# Shaping a nanobody against a putative zinc protease domain

How can a binder grip a surface where greasy side chains lie among charged ones? This site, on a putative ATP-dependent zinc protease domain-containing protein, mixes tyrosine, valine and leucine with lysine, arginine and glutamate. A binder has to cover the oily parts without leaving buried charges unpaired.

Target: MVRVIIKPFEKVRLYGKKVIEIIAKIDTGAYRSSIDKELAEELELREVGEKGFRSSLGRERRKLVKLKFELAGKLIETEVSVADRSRMKYKMIVGRRDLKGFSVKID

Starting nanobody: EVQLVESGGGLVQAGGSLRLSCAASGSISSFLVVGWYRQAPGKQRVVVASIDNDGTPFYSNSVKGRFTISRDNAKNTVYLQMNSLKPEDTAVYYCWLLDRSGEDYWGQGTQVTVSS

Predicted structure:
């Protein structure tokens, strides 16, 4: 199966209550994808669990929500963590778990 | 439950045209987006074109300017007009519908083969 080439920042189409297009950061240093709390609420994403995560401020627990999104033409359905990314430039990161079949091209 | 039936695939020479149809049966009054994906041999299934419930179309870069998606609400049918076909367009084309509850439905696929 030929891998799809992507850049470190890619347009994604998020599917929930409505369709939202954003630029996501492709973050190979993260295992799980993460989405901003307000964006998850706007899309009305369904909570499916909770997991502990490490951060610079110590350990925290984050909700997991079900998300269907399109990255570089490929439809992905996965569980993403919800975090407060209100002060971050990118409201979504895509982690290694959701990058199967992709190769990241660094310029 | 929604069922999607594709038609219009076939063999065509490069530069030719084909029109794919996707007829939806069942209840689709609350759909969010409907469109087409394709999968070529040895490649992953990727989007070709879609149209959301307000009529806004989306096209992948590889088909912009050559393909046109349209919808006939009276017939519950979505069309993909494919012009200026290239051998690279050879694939199985799948109709895809996502309803507002988050459920998606796929057609069985129709083969499009473009010979040089």
């Amino acid at each position: 199966m030929v891998r799809v080439i992507i850049k470190p920042f890619e347009k994604v189409r998020l599917y929930g209550k409505k369709v939202i297009e954003i630029i996501a950061k492709i973050d190979t240093g993260a295992y799980r994808s993460s989405i901003d709390k307000e964006l998850a609420e706007e899309l009305e994403l369904r909570e499916v669990g909770e997991k502990g995560f490490r951060s610079s401020l110590g350990r925290e627990r984050r909700k997991l929500v079900k998300l269907k999104f399109e990255l570089a033409g490929k439809l992905i359905e996965t569980e993403v963590s919800v975090a407060d990314r209100s002060r971050m430039k990118y409201k979504m990161i895509v982690g290694r778990r959701d990058l199967k079949g992709f190769s990241v091209k660094i310029d | 439950e929604v069922q999607l039936v594709e038609s219009g695939g076939g063999l065509v020479q490069a530069g030719g045209s084909l029109r794919l149809s996707c007829a939806a049966s069942g209840s689709i009054s609350s759909f969010l987006v409907v469109g087409w994906y394709r999968q070529a041999p040895g490649k992953q299934r990727v989007v070709v074109a879609s149209i959301d419930n307000d009529g806004t179309p989306f096209y992948s870069n590889s088909v912009k300017g050559r393909f046109t998606i349209s919808r006939d609400n009276a017939k519950n049918t979505v069309y993909l007009q494919m012009n200026s076909l290239k051998p690279e367009d050879t694939a199985v084309y799948y109709c895809w519908l996502l309803d507002r509850s988050g459920e998606d439905y796929w057609g069985q696929g129709t083969q499009v083969t473009v010979s040089s």

All structures and binding outcomes here are predicted, not measured. Residues are numbered sequentially along each chain, not by an antibody scheme. Every change is made in the binder, on the best design so far, called the template.

## D52E and D54Q

Asp52 and Asp54, in CDR2, have no lasting contact with the target. Would a variant with D52E and D54Q bind better or worse than the starting design?

Result: Better; predicted binding improves, and this becomes the template. Glu52 reaches the target's Val19, while Gln54 stays free. In CDR3, the Gly102 backbone gains a hydrogen bond to the target's Lys68. Glutamate's extra length may help, though neither change is tested alone.

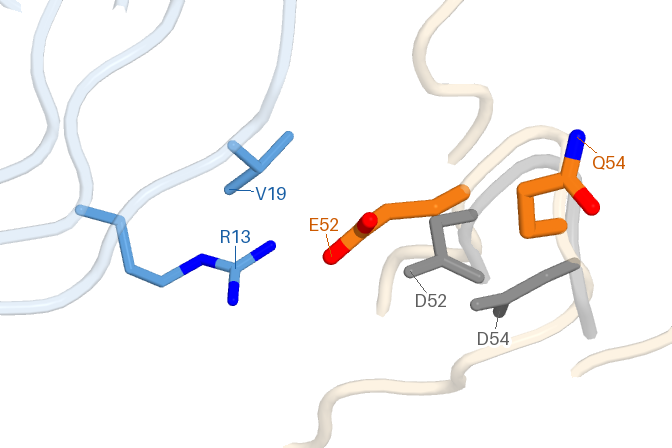
D52E and D54Q near the target's Arg13 and Val19, with old side chains gray, new ones orange and target residues blue. In every panel, a dashed line is a polar contact in that particular model; the description keeps to bonds found in a majority of the models.

## W96I and L98W

In CDR3, Trp96 rests against the target's Tyr15 and Leu75, and Leu98 against its Tyr15 and Lys68. Following W96I and L98W, how does binding compare?

Result: It is predicted to be far worse, with no reliable placement on the target. Moving the large ring may leave a hollow at one position and crowd the other.

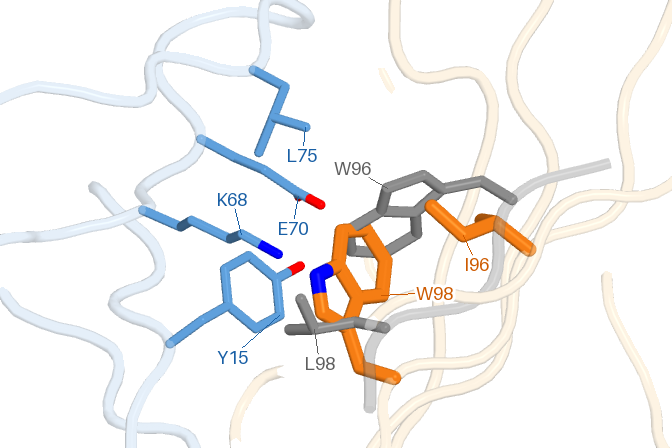
W96I and L98W with the target's Tyr15, Lys68, Glu70 and Leu75.

## L32E and F58W

Leu32, in CDR1, touches the target's Lys18 and Val19, and Phe58, in CDR2, lies against its Arg13. If built, would the L32E and F58W variant beat the template?

Result: Probably not; it is predicted to fall far short, and its position is uncertain. A charge beside valine or a bulkier ring beside arginine could be responsible.

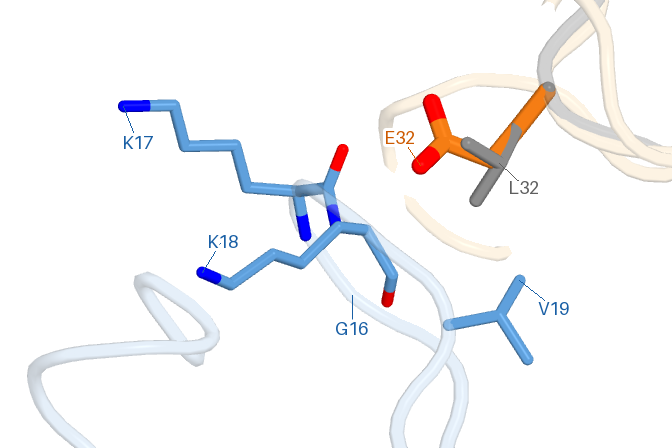
L32E, laid onto the template's pose, beside target residues Gly16 to Val19.

## L98F and D104N

Leu98 contacts the target's Tyr15 and Lys68. Asp104, also in CDR3, forms a salt bridge with that lysine but sits near the target's like-charged Glu77. Do L98F and D104N hold the target more firmly?

Result: No, far less firmly in the prediction, which finds no dependable complex. Asparagine gives up the charge pairing, and phenylalanine may fit poorly where leucine sat.

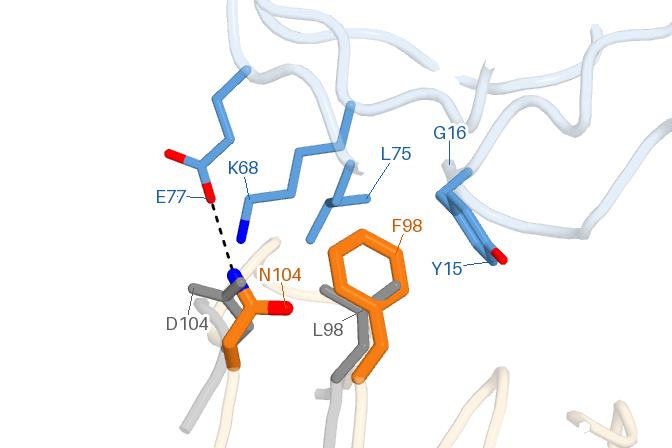
L98F and D104N with the target's Tyr15, Lys68 and Glu77.

## D104F

Here only Asp104, the partner of the target's Lys68, is replaced. Is it true that D104F leaves binding unaffected?

Result: No, predicted binding drops steeply, and no trustworthy arrangement emerges. A ring cannot form the salt bridge, which suggests that the acid is worth keeping despite the nearby target glutamate.

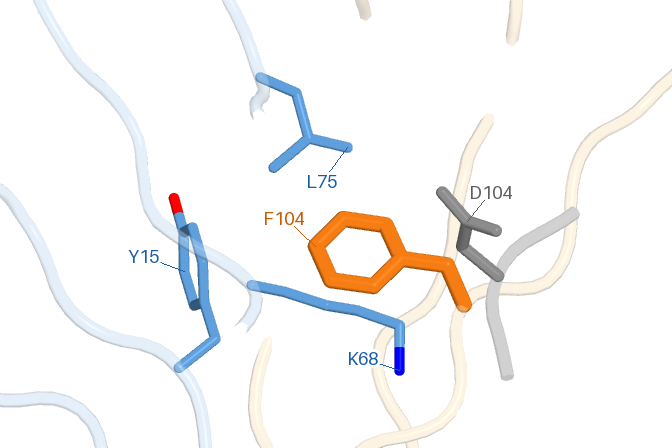
D104F with the target's Tyr15, Lys68 and Leu75.

## L32I

Leu32 sits against the target's Lys18 and Val19. Is L32I a better or worse candidate to order?

Result: Neither; predicted binding is about the same, so the template stays. Ile32 touches the target's Lys17 and Lys18, apparently trading one nonpolar contact for another.

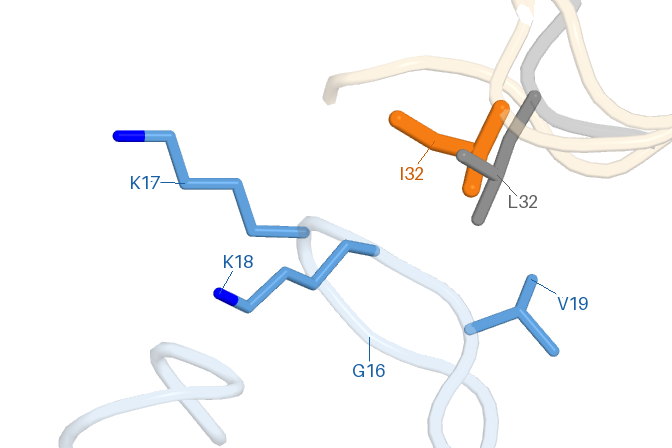
L32I beside target residues Gly16 to Val19.

## L32Y

Following L32Y, which puts a ring where leucine meets the target's Lys18 and Val19, how does the binder compare?

Result: It is expected to bind comparably, and the change is not kept. Tyr32 leans on the target's Lys18 and hydrogen-bonds to the backbone of its Gly16, perhaps offsetting the lost valine contact.

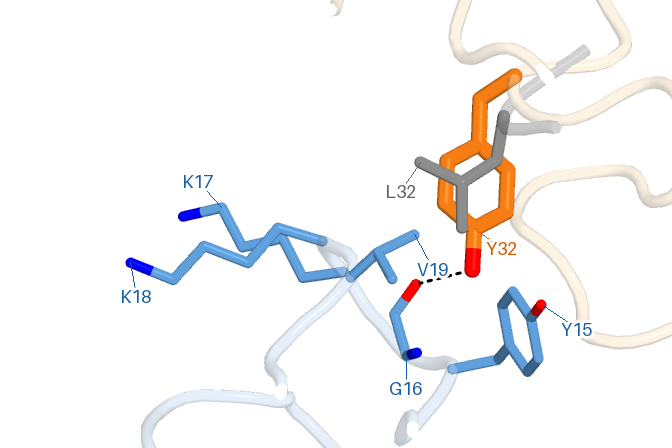
L32Y beside target residues Tyr15 to Val19.

## S50D and G102L

Ser50, in CDR2, hydrogen-bonds to the target's Arg13, and Gly102 meets its Lys68 through the backbone alone. Would S50D with G102L beat the template?

Result: Most likely, yes; predicted binding improves, making this the new template. Asp50 forms a salt bridge with Arg13, and Leu102 covers the target's Tyr15 and Gly16 while keeping the backbone bond. Together these seem to outweigh losses elsewhere, including the hydrogen bond from framework Tyr37 to the target's Glu70.

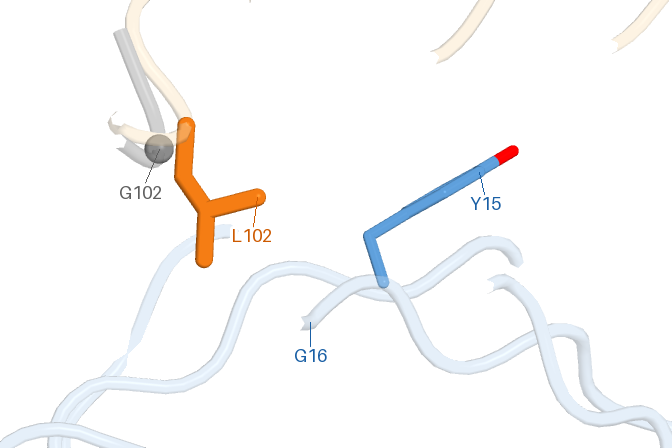
G102L beside the target's Tyr15 and Gly16.

## L98S and R100W

Leu98 nestles against the target's Tyr15 and Lys68, while Arg100, in CDR3, only grazes its Lys17. Do L98S and R100W give a firmer hold?

Result: No, the modelled hold is far weaker, and the docking is uncertain. Serine probably leaves nonpolar surface uncovered, although the tryptophan could also be at fault.

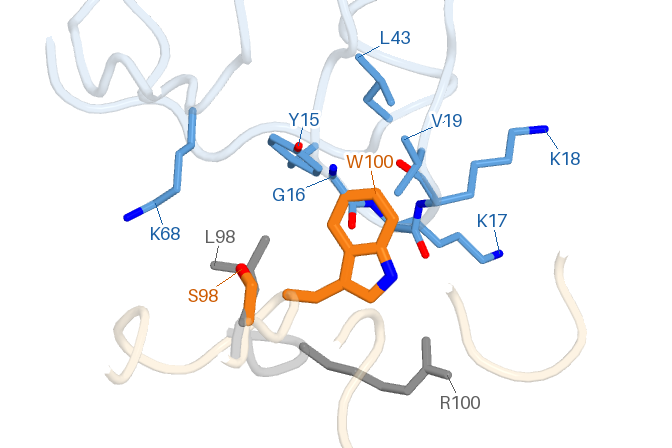
L98S and R100W, laid onto the template's pose, near target residues Tyr15 to Val19 and Lys68.

## V33A

Val33, in CDR1, touches the target's Tyr15. Is it true that V33A makes no difference to binding?

Result: No, computed binding falls sharply, with no convincing placement. Losing just two methyl groups may open a gap beside the tyrosine or unsettle the binder's own loop.

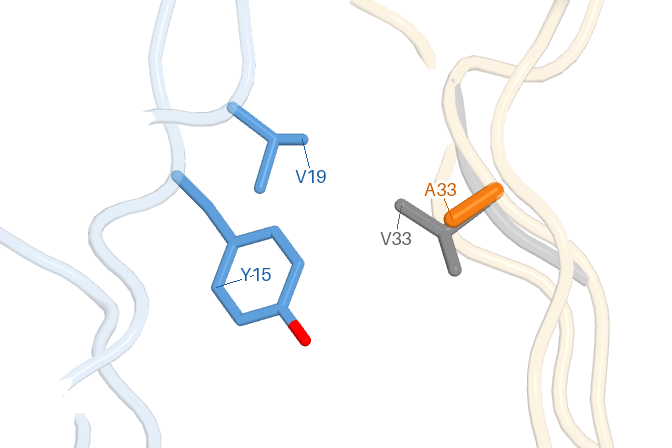
V33A with the target's Tyr15 and Val19.

## L102H

Leu102 covers the target's Tyr15 and Gly16 and makes a backbone bond to its Lys68. Would L102H bind better or worse?

Result: Far worse, by prediction. His102 keeps the backbone bond and the Gly16 contact but leaves Tyr15 for the target's Leu45, and the binder's Asp104 loses its salt bridge. The polar ring seems a poor substitute for leucine against the tyrosine.

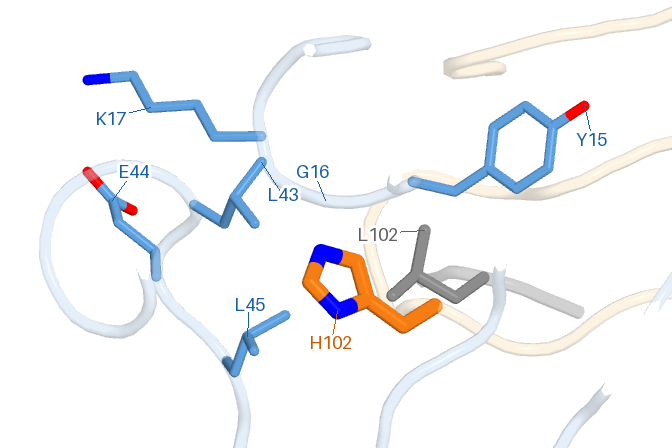
L102H with the target's Tyr15, Gly16 and Leu45.

## E52S and F58W

Glu52 touches the target's Val19, and Phe58 its Arg13. Following E52S and F58W, how does binding compare?

Result: It is predicted to be worse than the template's. Trp58 still lies against the arginine, but Ser52 makes no lasting contact. Lost reach is a plausible cause, though the larger ring may share the blame.

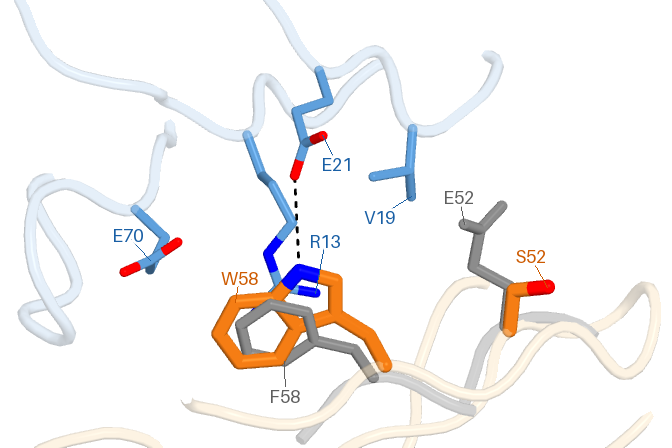
E52S and F58W with the target's Arg13, Val19, Glu21 and Glu70.

## D99S

Asp99, in CDR3, has no regular partner on the target. Would D99S beat the template?

Result: Probably not; the two are predicted to be about even, and the template stays. Ser99 also remains clear of the target. The binder's Glu52 gains a hydrogen bond to the backbone of the target's Val19, without evident benefit.

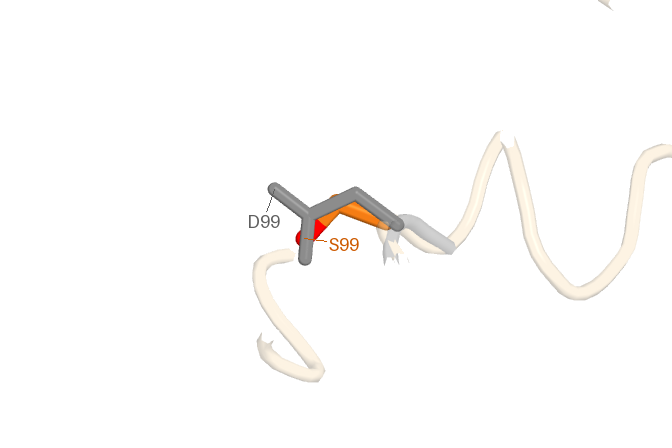
D99S, with no target residue close enough to be drawn.

## L32P and L98T

Leu32 now touches the target's Val19, and Leu98 its Tyr15 and Lys68. Do L32P and L98T tighten the grip?

Result: No, the predicted grip is much looser, and the complex is poorly defined. Proline may distort CDR1, and threonine is shorter and more polar than the leucine it replaces.

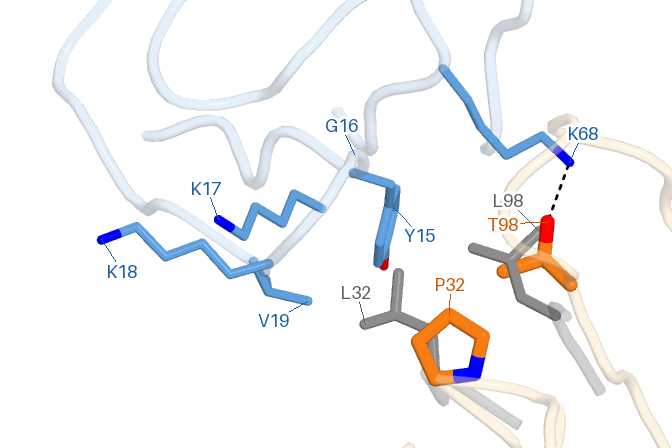
L32P and L98T near target residues Tyr15 to Val19 and Lys68.

## L102A

L102A trims the side chain lying over the target's Tyr15 and Gly16. Is it true that binding is unaffected?

Result: No, predicted binding drops a long way. Ala102 keeps the backbone bond to the target's Lys68 but loses both other contacts. As with histidine, the drop accompanies a departure from Tyr15, suggesting that leucine's nonpolar reach matters in this template.

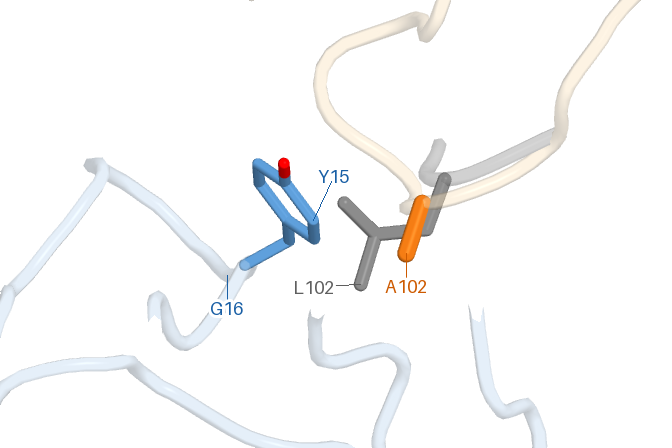
L102A beside the target's Tyr15 and Gly16.

## F58H

Phe58 lies against the target's Arg13. Is F58H a better or worse candidate to order?

Result: Better; predicted binding improves, and this becomes the template. His58 keeps a ring against the arginine and adds a hydrogen bond, which phenylalanine's side chain cannot make. That probably explains the gain, along with the binder's Leu32 settling against the target's Tyr15 and Lys18.

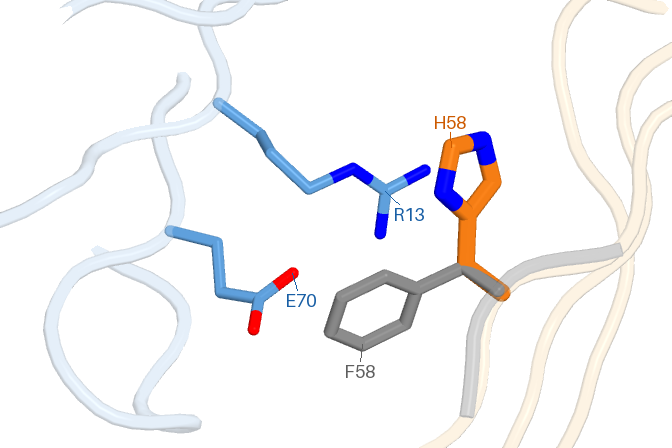
F58H with the target's Arg13 and Glu70.

## L32V and L98N

Leu32 contacts the target's Tyr15, Lys18 and Val19, and Leu98 its Tyr15 and Lys68. Following L32V and L98N, how does the binder compare?

Result: It is predicted to bind far worse, with no credible docking. Valine shortens one nonpolar contact and asparagine makes the other polar, so either could loosen the hold around the tyrosine.

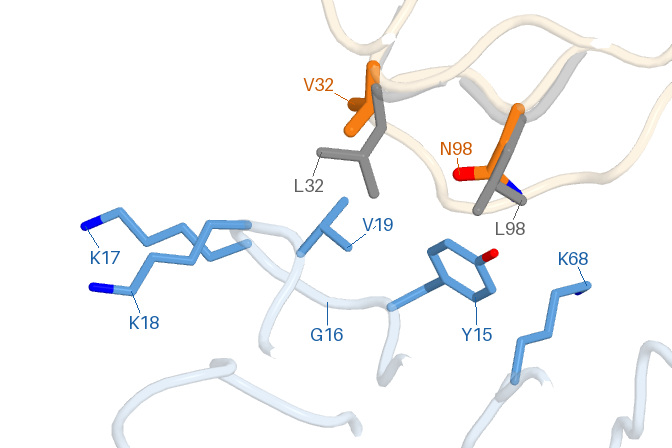
L32V and L98N, laid onto the template's pose, near target residues Tyr15 to Val19 and Lys68.

## What this target wants

The best design carries S50D, D52E, D54Q, F58H and G102L. It is predicted to bind far better than the start, with a confidently modelled interface.

Final nanobody: EVQLVESGGGLVQAGGSLRLSCAASGSISSFLVVGWYRQAPGKQRVVVADIENQGTPHYSNSVKGRFTISRDNAKNTVYLQMNSLKPEDTAVYYCWLLDRSLEDYWGQGTQVTVSS

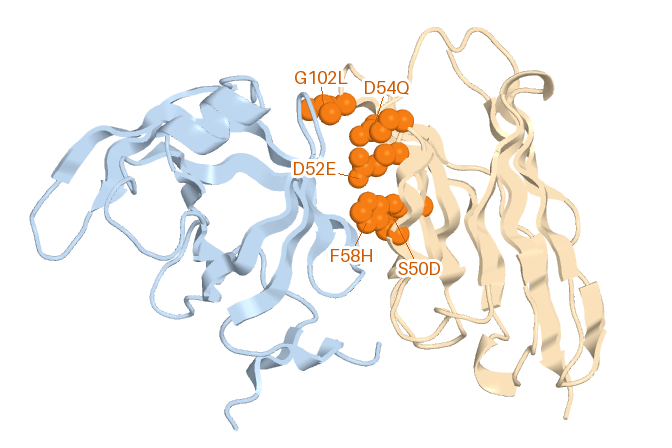
The final complex, with the target pale blue, the binder pale orange and side chains that differ from the start as orange spheres.

The predictions favor nonpolar side chains around the target's Tyr15: the binder's Val33, Trp96 and Leu98, with Leu102 nearby over the target's Gly16. Every variant replacing Leu98 fares far worse, though each carries a second change. Position 32 is more forgiving, accepting isoleucine or tyrosine, and position 99 tolerates serine.

They also favor partners for the target's positive charges: Asp104 for its Lys68, and Asp50 with the hydrogen-bonding ring of His58 for its Arg13. Glu52 supplies reach to the target's Val19. The unchanged framework completes the modelled interface, with Gly42, Gln44 and Val47 hydrogen-bonding to the target's backbone, and Tyr37 and Trp106 resting against its Leu75.

On this computed evidence, avoid shrinking Val33, putting alanine or histidine at position 102, disturbing the Trp96 and Leu98 pair, or removing the acid at position 104.